Scientist: The target is lipoprotein signal peptidase, possibly just one domain of it: MKKELPSDEVIIAQTQAWVKNVVVGCNFCPFANREVQRGSIRYTVVRSEDMETCMEAMFAECELLDSDESIETTLVIFPGMFRQFKDYLELIENCEDMLEDNDYEGIYQVAGFHEDYQFADAPADDPANYTNRSLYPMLHLLRESSLDKALENYPDPENIPQRNMEYARKQGLAQMKLLRDSCW

The starting design is a 66-residue minibinder: MKELRKVLRKIKRDMKVPDSIEARFIVTLLRQKAMAGKSKEVFELAEKQGVTNEELLEELKEVLER

Modelled complex:
């Protein structure tokens, strides 16, 4: 069942709440709190229902990152497309290919969040999936230099995946779902 | 460097946590260890993250031996 999409401003506010309450609040990402506090996360909404248009929008955000150092990282939000997780994975692969083809590999990386994210070896009801379950399909554009810096100062970074999954599993499915869903 | 990044992207997709926040940190660590010449640590970390594709691991080995 499809509902009328809220305004860009509402979508951004919902996503900001998710970043604050889930990503930062559960400590899933080692540098997210700093970027929230500094106001250096750019949020942009792309309403297109066309794959190529969505990819071009992501690429334009890379060009913006080239020219605006005040933006540490960008969340590109796609409320109008990619509801199916499989279609979303195709977006990620296409965007990664676009970065390689345009000499951005090694400068920017793309990561993803999706409302139905599912780890490869996990059932759909594994609470651990909520480490990456956003409110809307979106791409996370990252500067490789920012990732390098964040990990240099982070103790025991190779255990981030296990720590995240253990935290979410300890909270349980109902609690993780409540935290995510309360951001709508 | 491009060859290393290509194989690490494939390895990211073979991990237990593909295309995720978690995978991004691990891939960055794999690259850092590879650039530091710590080949044994690269394979140990990949194994810890559930990488099992033997063809990819052999491709990684060839890239690291350069």
């Amino acid at each position: 069942m499809k509902k009328e999409l809220p305004s860009d401003e509402v979508i951004i506010a919902q996503t900001q709440a998710w970043v604050k309450n889930v990503v930062v609040g559960c400590n899933f990402c080692p540098f997210a709190n700093r970027e929230v506090q500094r106001g250096s996360i750019r949020y942009t909404v792309v309403r297109s229902e066309d794959m190529e248009t969505c990819m071009e929008a992501m690429f334009a955000e890379c060009e913006l990152l080239d020219s605006d150092e005040s933006i540490e990282t960008t969340l590109v939000i796609f409320p109008g497309m990619f509801r199916q997780f499989k279609d979303y994975l195709e977006l990620i692969e296409n965007c990664e290919d676009m970065l390689e083809d345009n000499d951005y590999e090694g400068i920017y990386q793309v990561a993803g969040f999706h409302e139905d994210y599912q780890f490869a070896d996990a059932p759909a009801d594994d609470p651990a999936n909520y480490t990456n379950r956003s409110l809307y399909p979106m791409l996370h554009l990252l500067r490789e230099s920012s990732l390098d810096k964040a990990l240099e100062n982070y103790p025991d970074p190779e255990n981030i995946p296990q720590r995240n999954m253990e935290y979410a599993r300890k909270q349980g499915l109902a609690q993780m779902k409540l935290l995510r869903d309360s951001c709508w | 460097m491009k060859e290393l990044r290509k194989v690490l992207r494939k390895i990211k997709r073979d991990m237990k946590v593909p295309d995720s926040i978690e995978a991004r940190f691990i891939v960055t660590l794999l690259r850092q260890k590879a650039m530091a010449g710590k080949s044994k640590e690269v394979f140990e970390l990949a194994e810890k993250q559930g990488v099992t594709n033997e063809e990819l691991l052999e491709e990684l080995k060839e890239v690291l031996e350069r």

What is the site like?

Colleague: It is a hydrophobic patch bordered by acidic residues. The binder's first helix faces target E93, E96, D97 and E100, and a loop leads into its second helix, which lies over target F31, L147 and L151. All structures and outcomes here are computed predictions, not measurements.

Scientist: What does R13K do in the first round?

Colleague: It is predicted to stabilize the complex. In the first helix, arginine rests against target E93 and forms a salt bridge with E96. Lysine pairs with both, which may suit this acidic stretch better. R13K enters the working design.

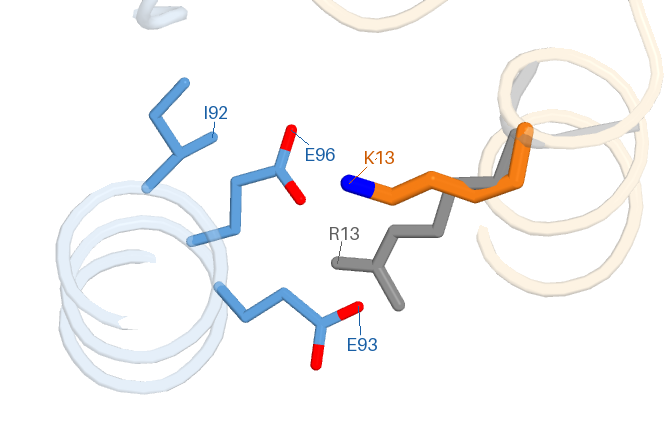
R13K, with the old side chain gray, the new one orange, and target I92, E93 and E96 blue. Here and below, any dashes link polar atoms that lie close in one sampled model; the text goes by what most predictions agree on, which may be fewer bonds.

Scientist: What about I26Y/L29F/R31V/Q49H?

Colleague: That is predicted to destabilize the complex greatly. Binder I26 and L29 cover the target surface around E158, R31 pairs with target E144 and D148, and binder Q49 hydrogen-bonds to target E158's backbone. The variant cannot be placed reliably, so the cause is unclear. Like any round without a gain, it is discarded.

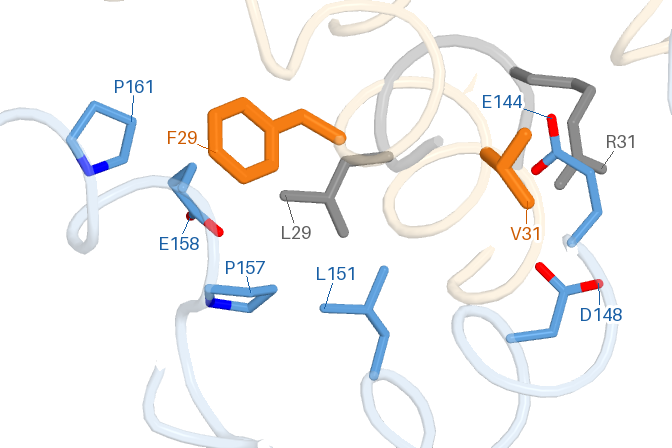
L29F and R31V with target E144, D148, L151, P157 and E158.

Scientist: And V17P, in the loop?

Colleague: The prediction is a less stable complex. Valine sits against target F119 and P161, whereas proline only grazes Y117 and F119, so the loop probably loses useful hydrophobic packing.

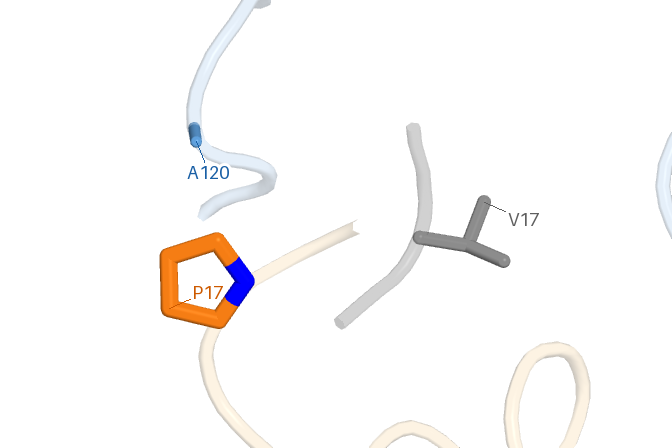
V17P near target A120, with the old binder laid onto the new pose.

Scientist: How does R9H/K16N/T28M/K48V fare?

Colleague: Strong destabilization is predicted. Binder R9 forms salt bridges with target E96, D97 and E100, while histidine, usually uncharged, merely leans on E96. Binder M28 still meets target L147 and L151, and the replaced lysines had little contact. Lost charge pairing is a plausible cause, though no edit is isolated.

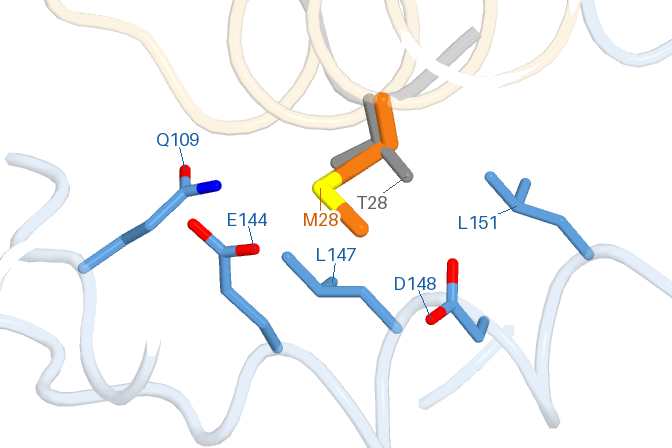
T28M with target Q109, E144, L147, D148 and L151.

Scientist: What happens with E22M, in the second helix?

Colleague: This edit is predicted to destabilize the complex severely. Glutamate hydrogen-bonds to target T131, N132 and N164, and methionine retains only the packing against P161. The pocket apparently needs a polar tip to accept those bonds.

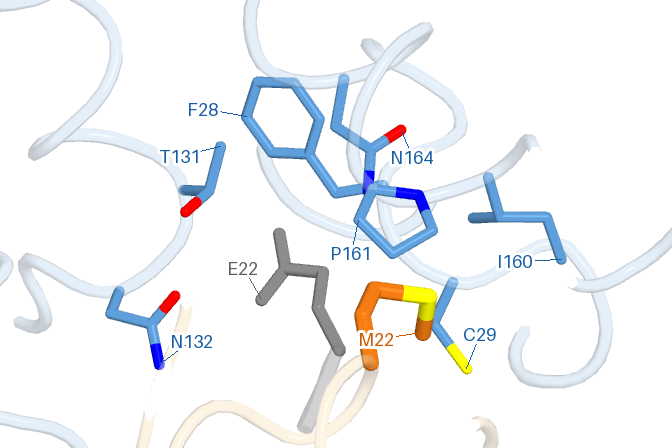
E22M with target T131, N132, P161 and N164.

Scientist: And K16P/R24Q/F25Y/T28I?

Colleague: The complex is predicted to be far less stable. In the working design, R24 engages target E96 and Q109, binder F25 and T28 cover target L147 and L151, and binder K16 is peripheral. No dependable arrangement emerges for the variant, so I cannot single out an edit.

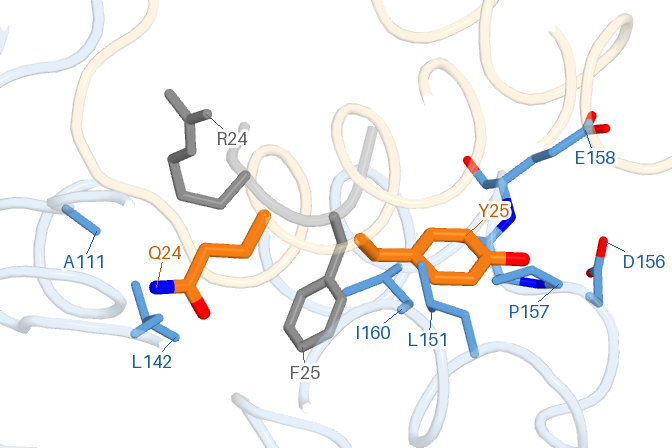
F25Y and R24Q laid onto the earlier design's pose, near target A111, L142, L151 and I160.

Scientist: What does K16P do alone?

Colleague: Predicted stability is essentially unchanged. Lysine only brushes the target loop around A120, and proline makes a backbone hydrogen bond with that residue. The lysine side chain seems dispensable, but with no gain, the working design keeps it.

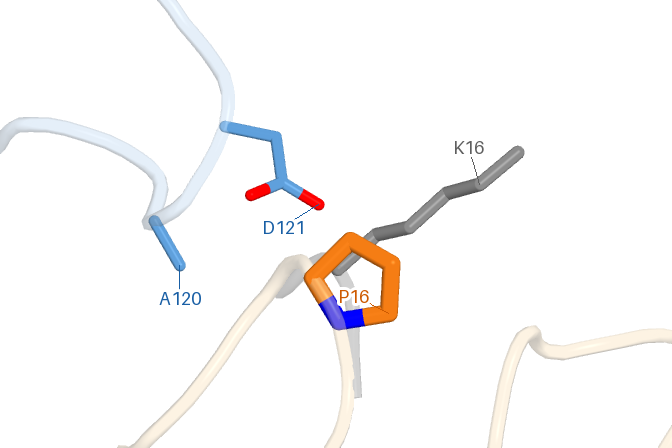
K16P with target A120 and D121.

Scientist: How about R5K/K13V/P18L/S20Y?

Colleague: Together they are predicted to destabilize the complex sharply. Valine cannot make binder K13's salt bridges to target E93 and E96, and larger side chains might crowd the binder loop near target Y117. Both ideas are tentative, because the variant's placement is uncertain.

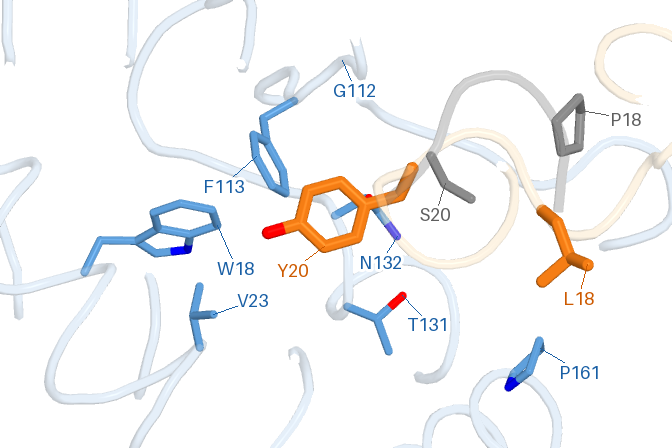
P18L and S20Y laid onto the earlier design's pose, near target G112, F113, T131 and N132.

Scientist: What comes of K16R/I21L/E22D/Q49V?

Colleague: A large loss of stability is predicted. Binder R16 gains a salt bridge to target D121, binder L21 shifts to target C29, and binder V49 loses touch with the target. Aspartate at binder position 22 keeps the charge but loses the hydrogen bonds to target T131, N132 and N164. It may be too short, although the other edits could contribute.

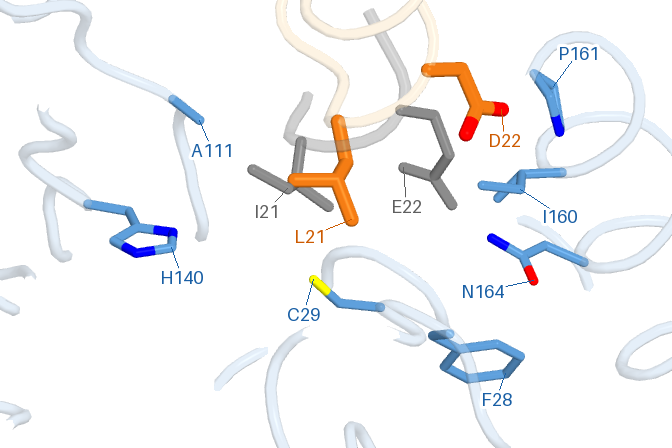
E22D and I21L with target C29, A111, H140, P161 and N164.

Scientist: And R5K by itself?

Colleague: It is predicted to destabilize the complex. This first-helix residue still lies against target E105 and G106, but its salt bridge to E144 disappears, perhaps because lysine lacks arginine's reach.

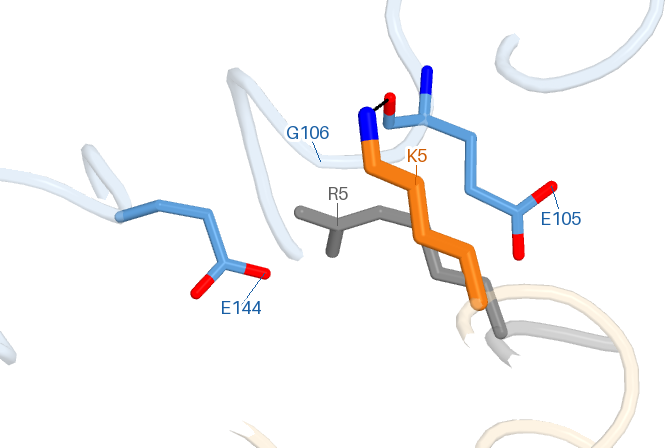
R5K with target E105, G106 and E144.

Scientist: What about I21L alone?

Colleague: It leaves predicted stability about level. Early in the second helix, isoleucine contacts target F113 and L142, while leucine contacts C29, A111, H140 and L142. The pocket seems to accept either hydrophobic shape. The working design retains I21.

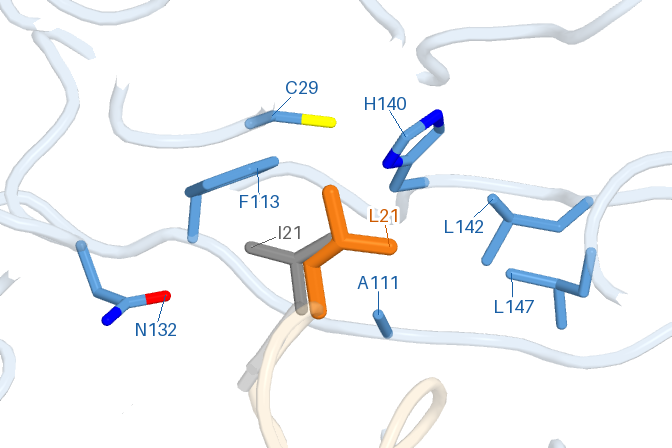
I21L with target C29, A111, F113, H140 and L142.

Scientist: How does R24Y turn out?

Colleague: It is predicted neither to stabilize nor to destabilize the complex appreciably. The salt bridge to target E96 and hydrogen bond to Q109 go, but tyrosine lies along target Q109, V110 and A111 and bonds to V110's backbone. Those strand contacts may offset the loss. Binder R24 stays.

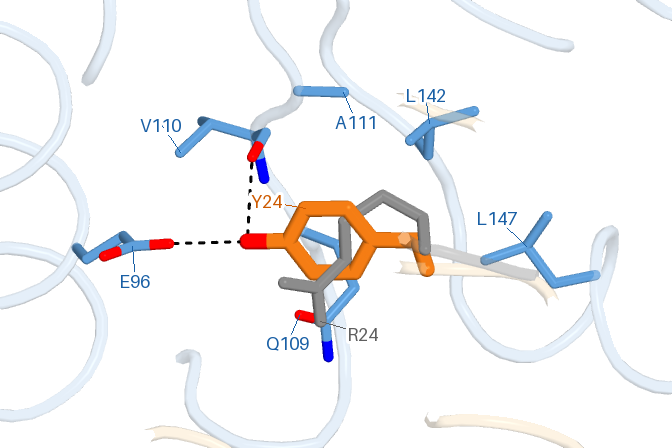
R24Y with target E96, Q109, V110 and A111.

Scientist: And R31Y, farther along that helix?

Colleague: Here destabilization is predicted. Arginine forms salt bridges with target E144 and D148, whereas tyrosine finds no lasting contact, suggesting that positive charge is useful at this acidic edge.

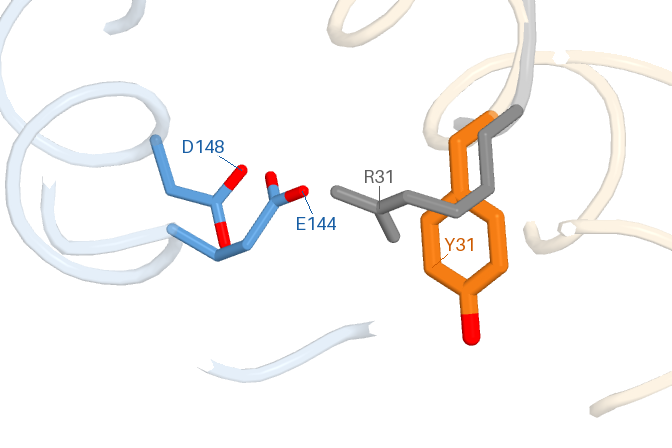
R31Y with target E144 and D148.

Scientist: What does R5V do?

Colleague: Valine is predicted to destabilize the complex. Like lysine, it preserves contact with target E105 and G106 but loses the E144 salt bridge, apparently without enough in return.

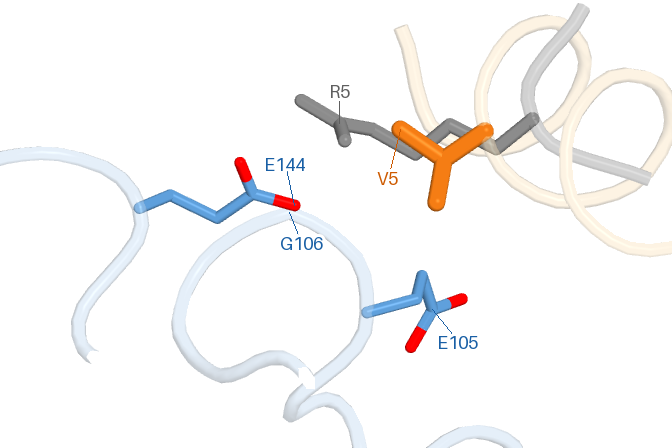
R5V with target E105, G106 and E144.

Scientist: How about K16Y/I21L/R24E/R31Y?

Colleague: Predicted stability hardly moves, so the working design stands. Binder E24 sits near the like charge of target E96, and binder Y31 loses arginine's salt bridges. However, binder Y16 reaches target M165, and binder L21 and E24 nestle against the target strands around A111 and L142. That packing may compensate, since R31Y alone is unfavorable.

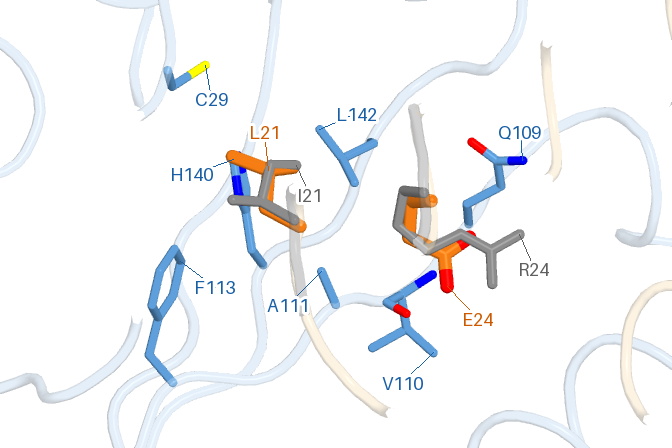
R24E and I21L with target C29, Q109, A111, F113 and L142.

Scientist: And R5A/K16Y/E22Q/Q32F?

Colleague: This round is predicted to destabilize the complex greatly. It removes binder R5's salt bridge to target E144 and binder Q32's hydrogen bond to target D148, and it neutralizes binder E22. Without a trustworthy pose, the new contacts and each edit's share are unknown.

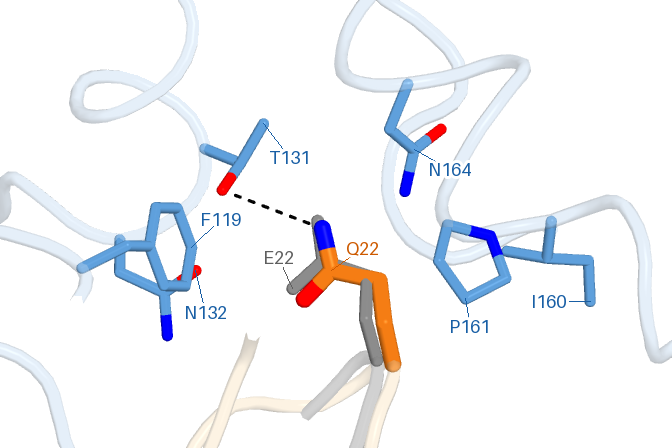
E22Q with target T131, N132, P161 and N164.

Scientist: What happens with R5K/R9H/D19K/R24D?

Colleague: The complex is predicted to lose stability. In the binder loop, K19 replaces a likely repulsion with salt bridges to target E93 and E96. Binder positions 5, 9 and 24 all lose their salt bridges, however, which may outweigh that gain.

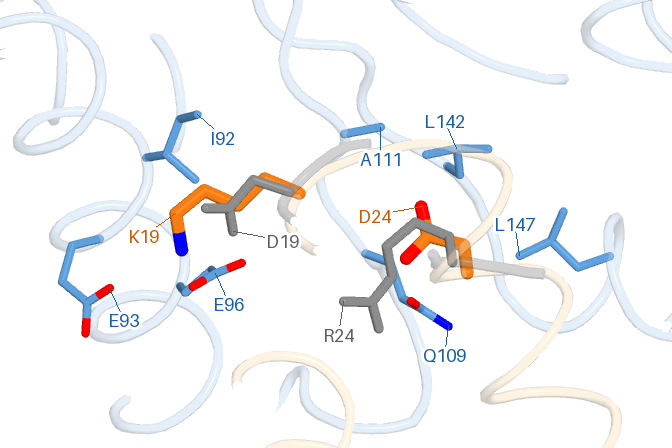
D19K and R24D with target I92, E93, E96 and Q109.

Scientist: What about R5Y/P18A/R24N/F25Y?

Colleague: That is predicted to stabilize the complex greatly, and all four edits enter the working design. Binder N24 gives up the salt bridge to target E96 but keeps the Q109 hydrogen bond, adds one to V110's backbone, and fits against A111 and L142. Binder A18 preserves the backbone bond to target Y117, while binder S20 settles against target Y117 and F119, and binder D19 no longer sits close to target E96.

Binder Y5 rests on target E105 and G106 without a salt bridge, and binder Y25 keeps target F31, L147 and I160 while losing C29 and L151. A better-seated loop and closer strand contact could explain the gain, but no edit can be credited individually.

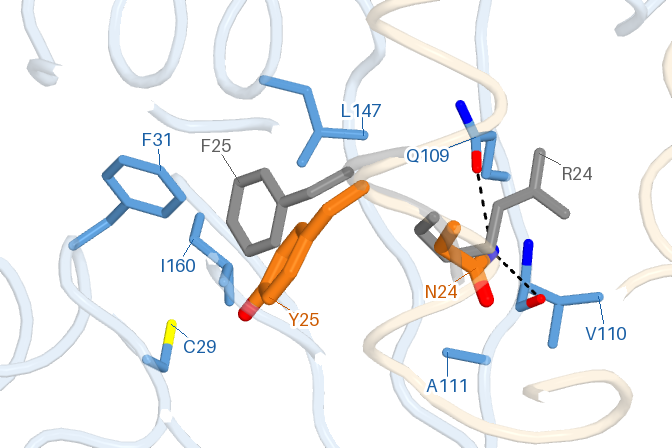
F25Y and R24N with target F31, Q109, V110, A111, L147 and I160.

Scientist: Which design is best overall?

Colleague: The one carrying R5Y/R13K/P18A/R24N/F25Y. Its interface is confidently modelled, and its complex is predicted to be far more stable than the starting one. Its sequence is: MKELYKVLRKIKKDMKVADSIEANYIVTLLRQKAMAGKSKEVFELAEKQGVTNEELLEELKEVLER

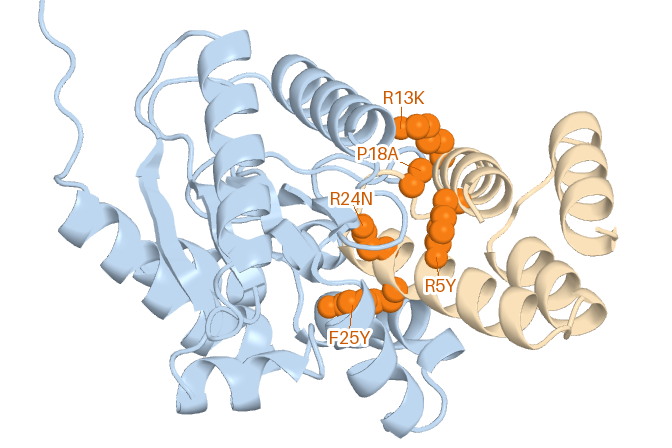
The final complex, with the target pale blue, the binder pale orange, and side chains that differ from the start as orange spheres.

Scientist: So what does this target want from a binder?

Colleague: The predictions favor positive side chains along the acidic border: binder K6, R9, K12 and K13 facing the target helix from E93 to E100, and binder R31 facing target E144 and D148. In the middle, they favor glutamate at binder position 22, bonded to target T131, N132 and N164. Every variant replacing it fares far worse, though only methionine is tested alone.

Around that glutamate, the favored binder has isoleucine or leucine at 21, an aromatic ring at 25, and aliphatic side chains at 17, 26 and 29. Position 24 can apparently do without charge if it packs and hydrogen-bonds along the target strand, and position 16 tolerates change.

The predictions argue against proline at binder position 17, removing the charge at 9 or 31 without compensation, and lysine or valine at 5. Tyrosine at 5 and 25 is supported only in combination, and F25Y also appears in a strongly disfavored variant, so those choices should be judged together with the edits that accompany them.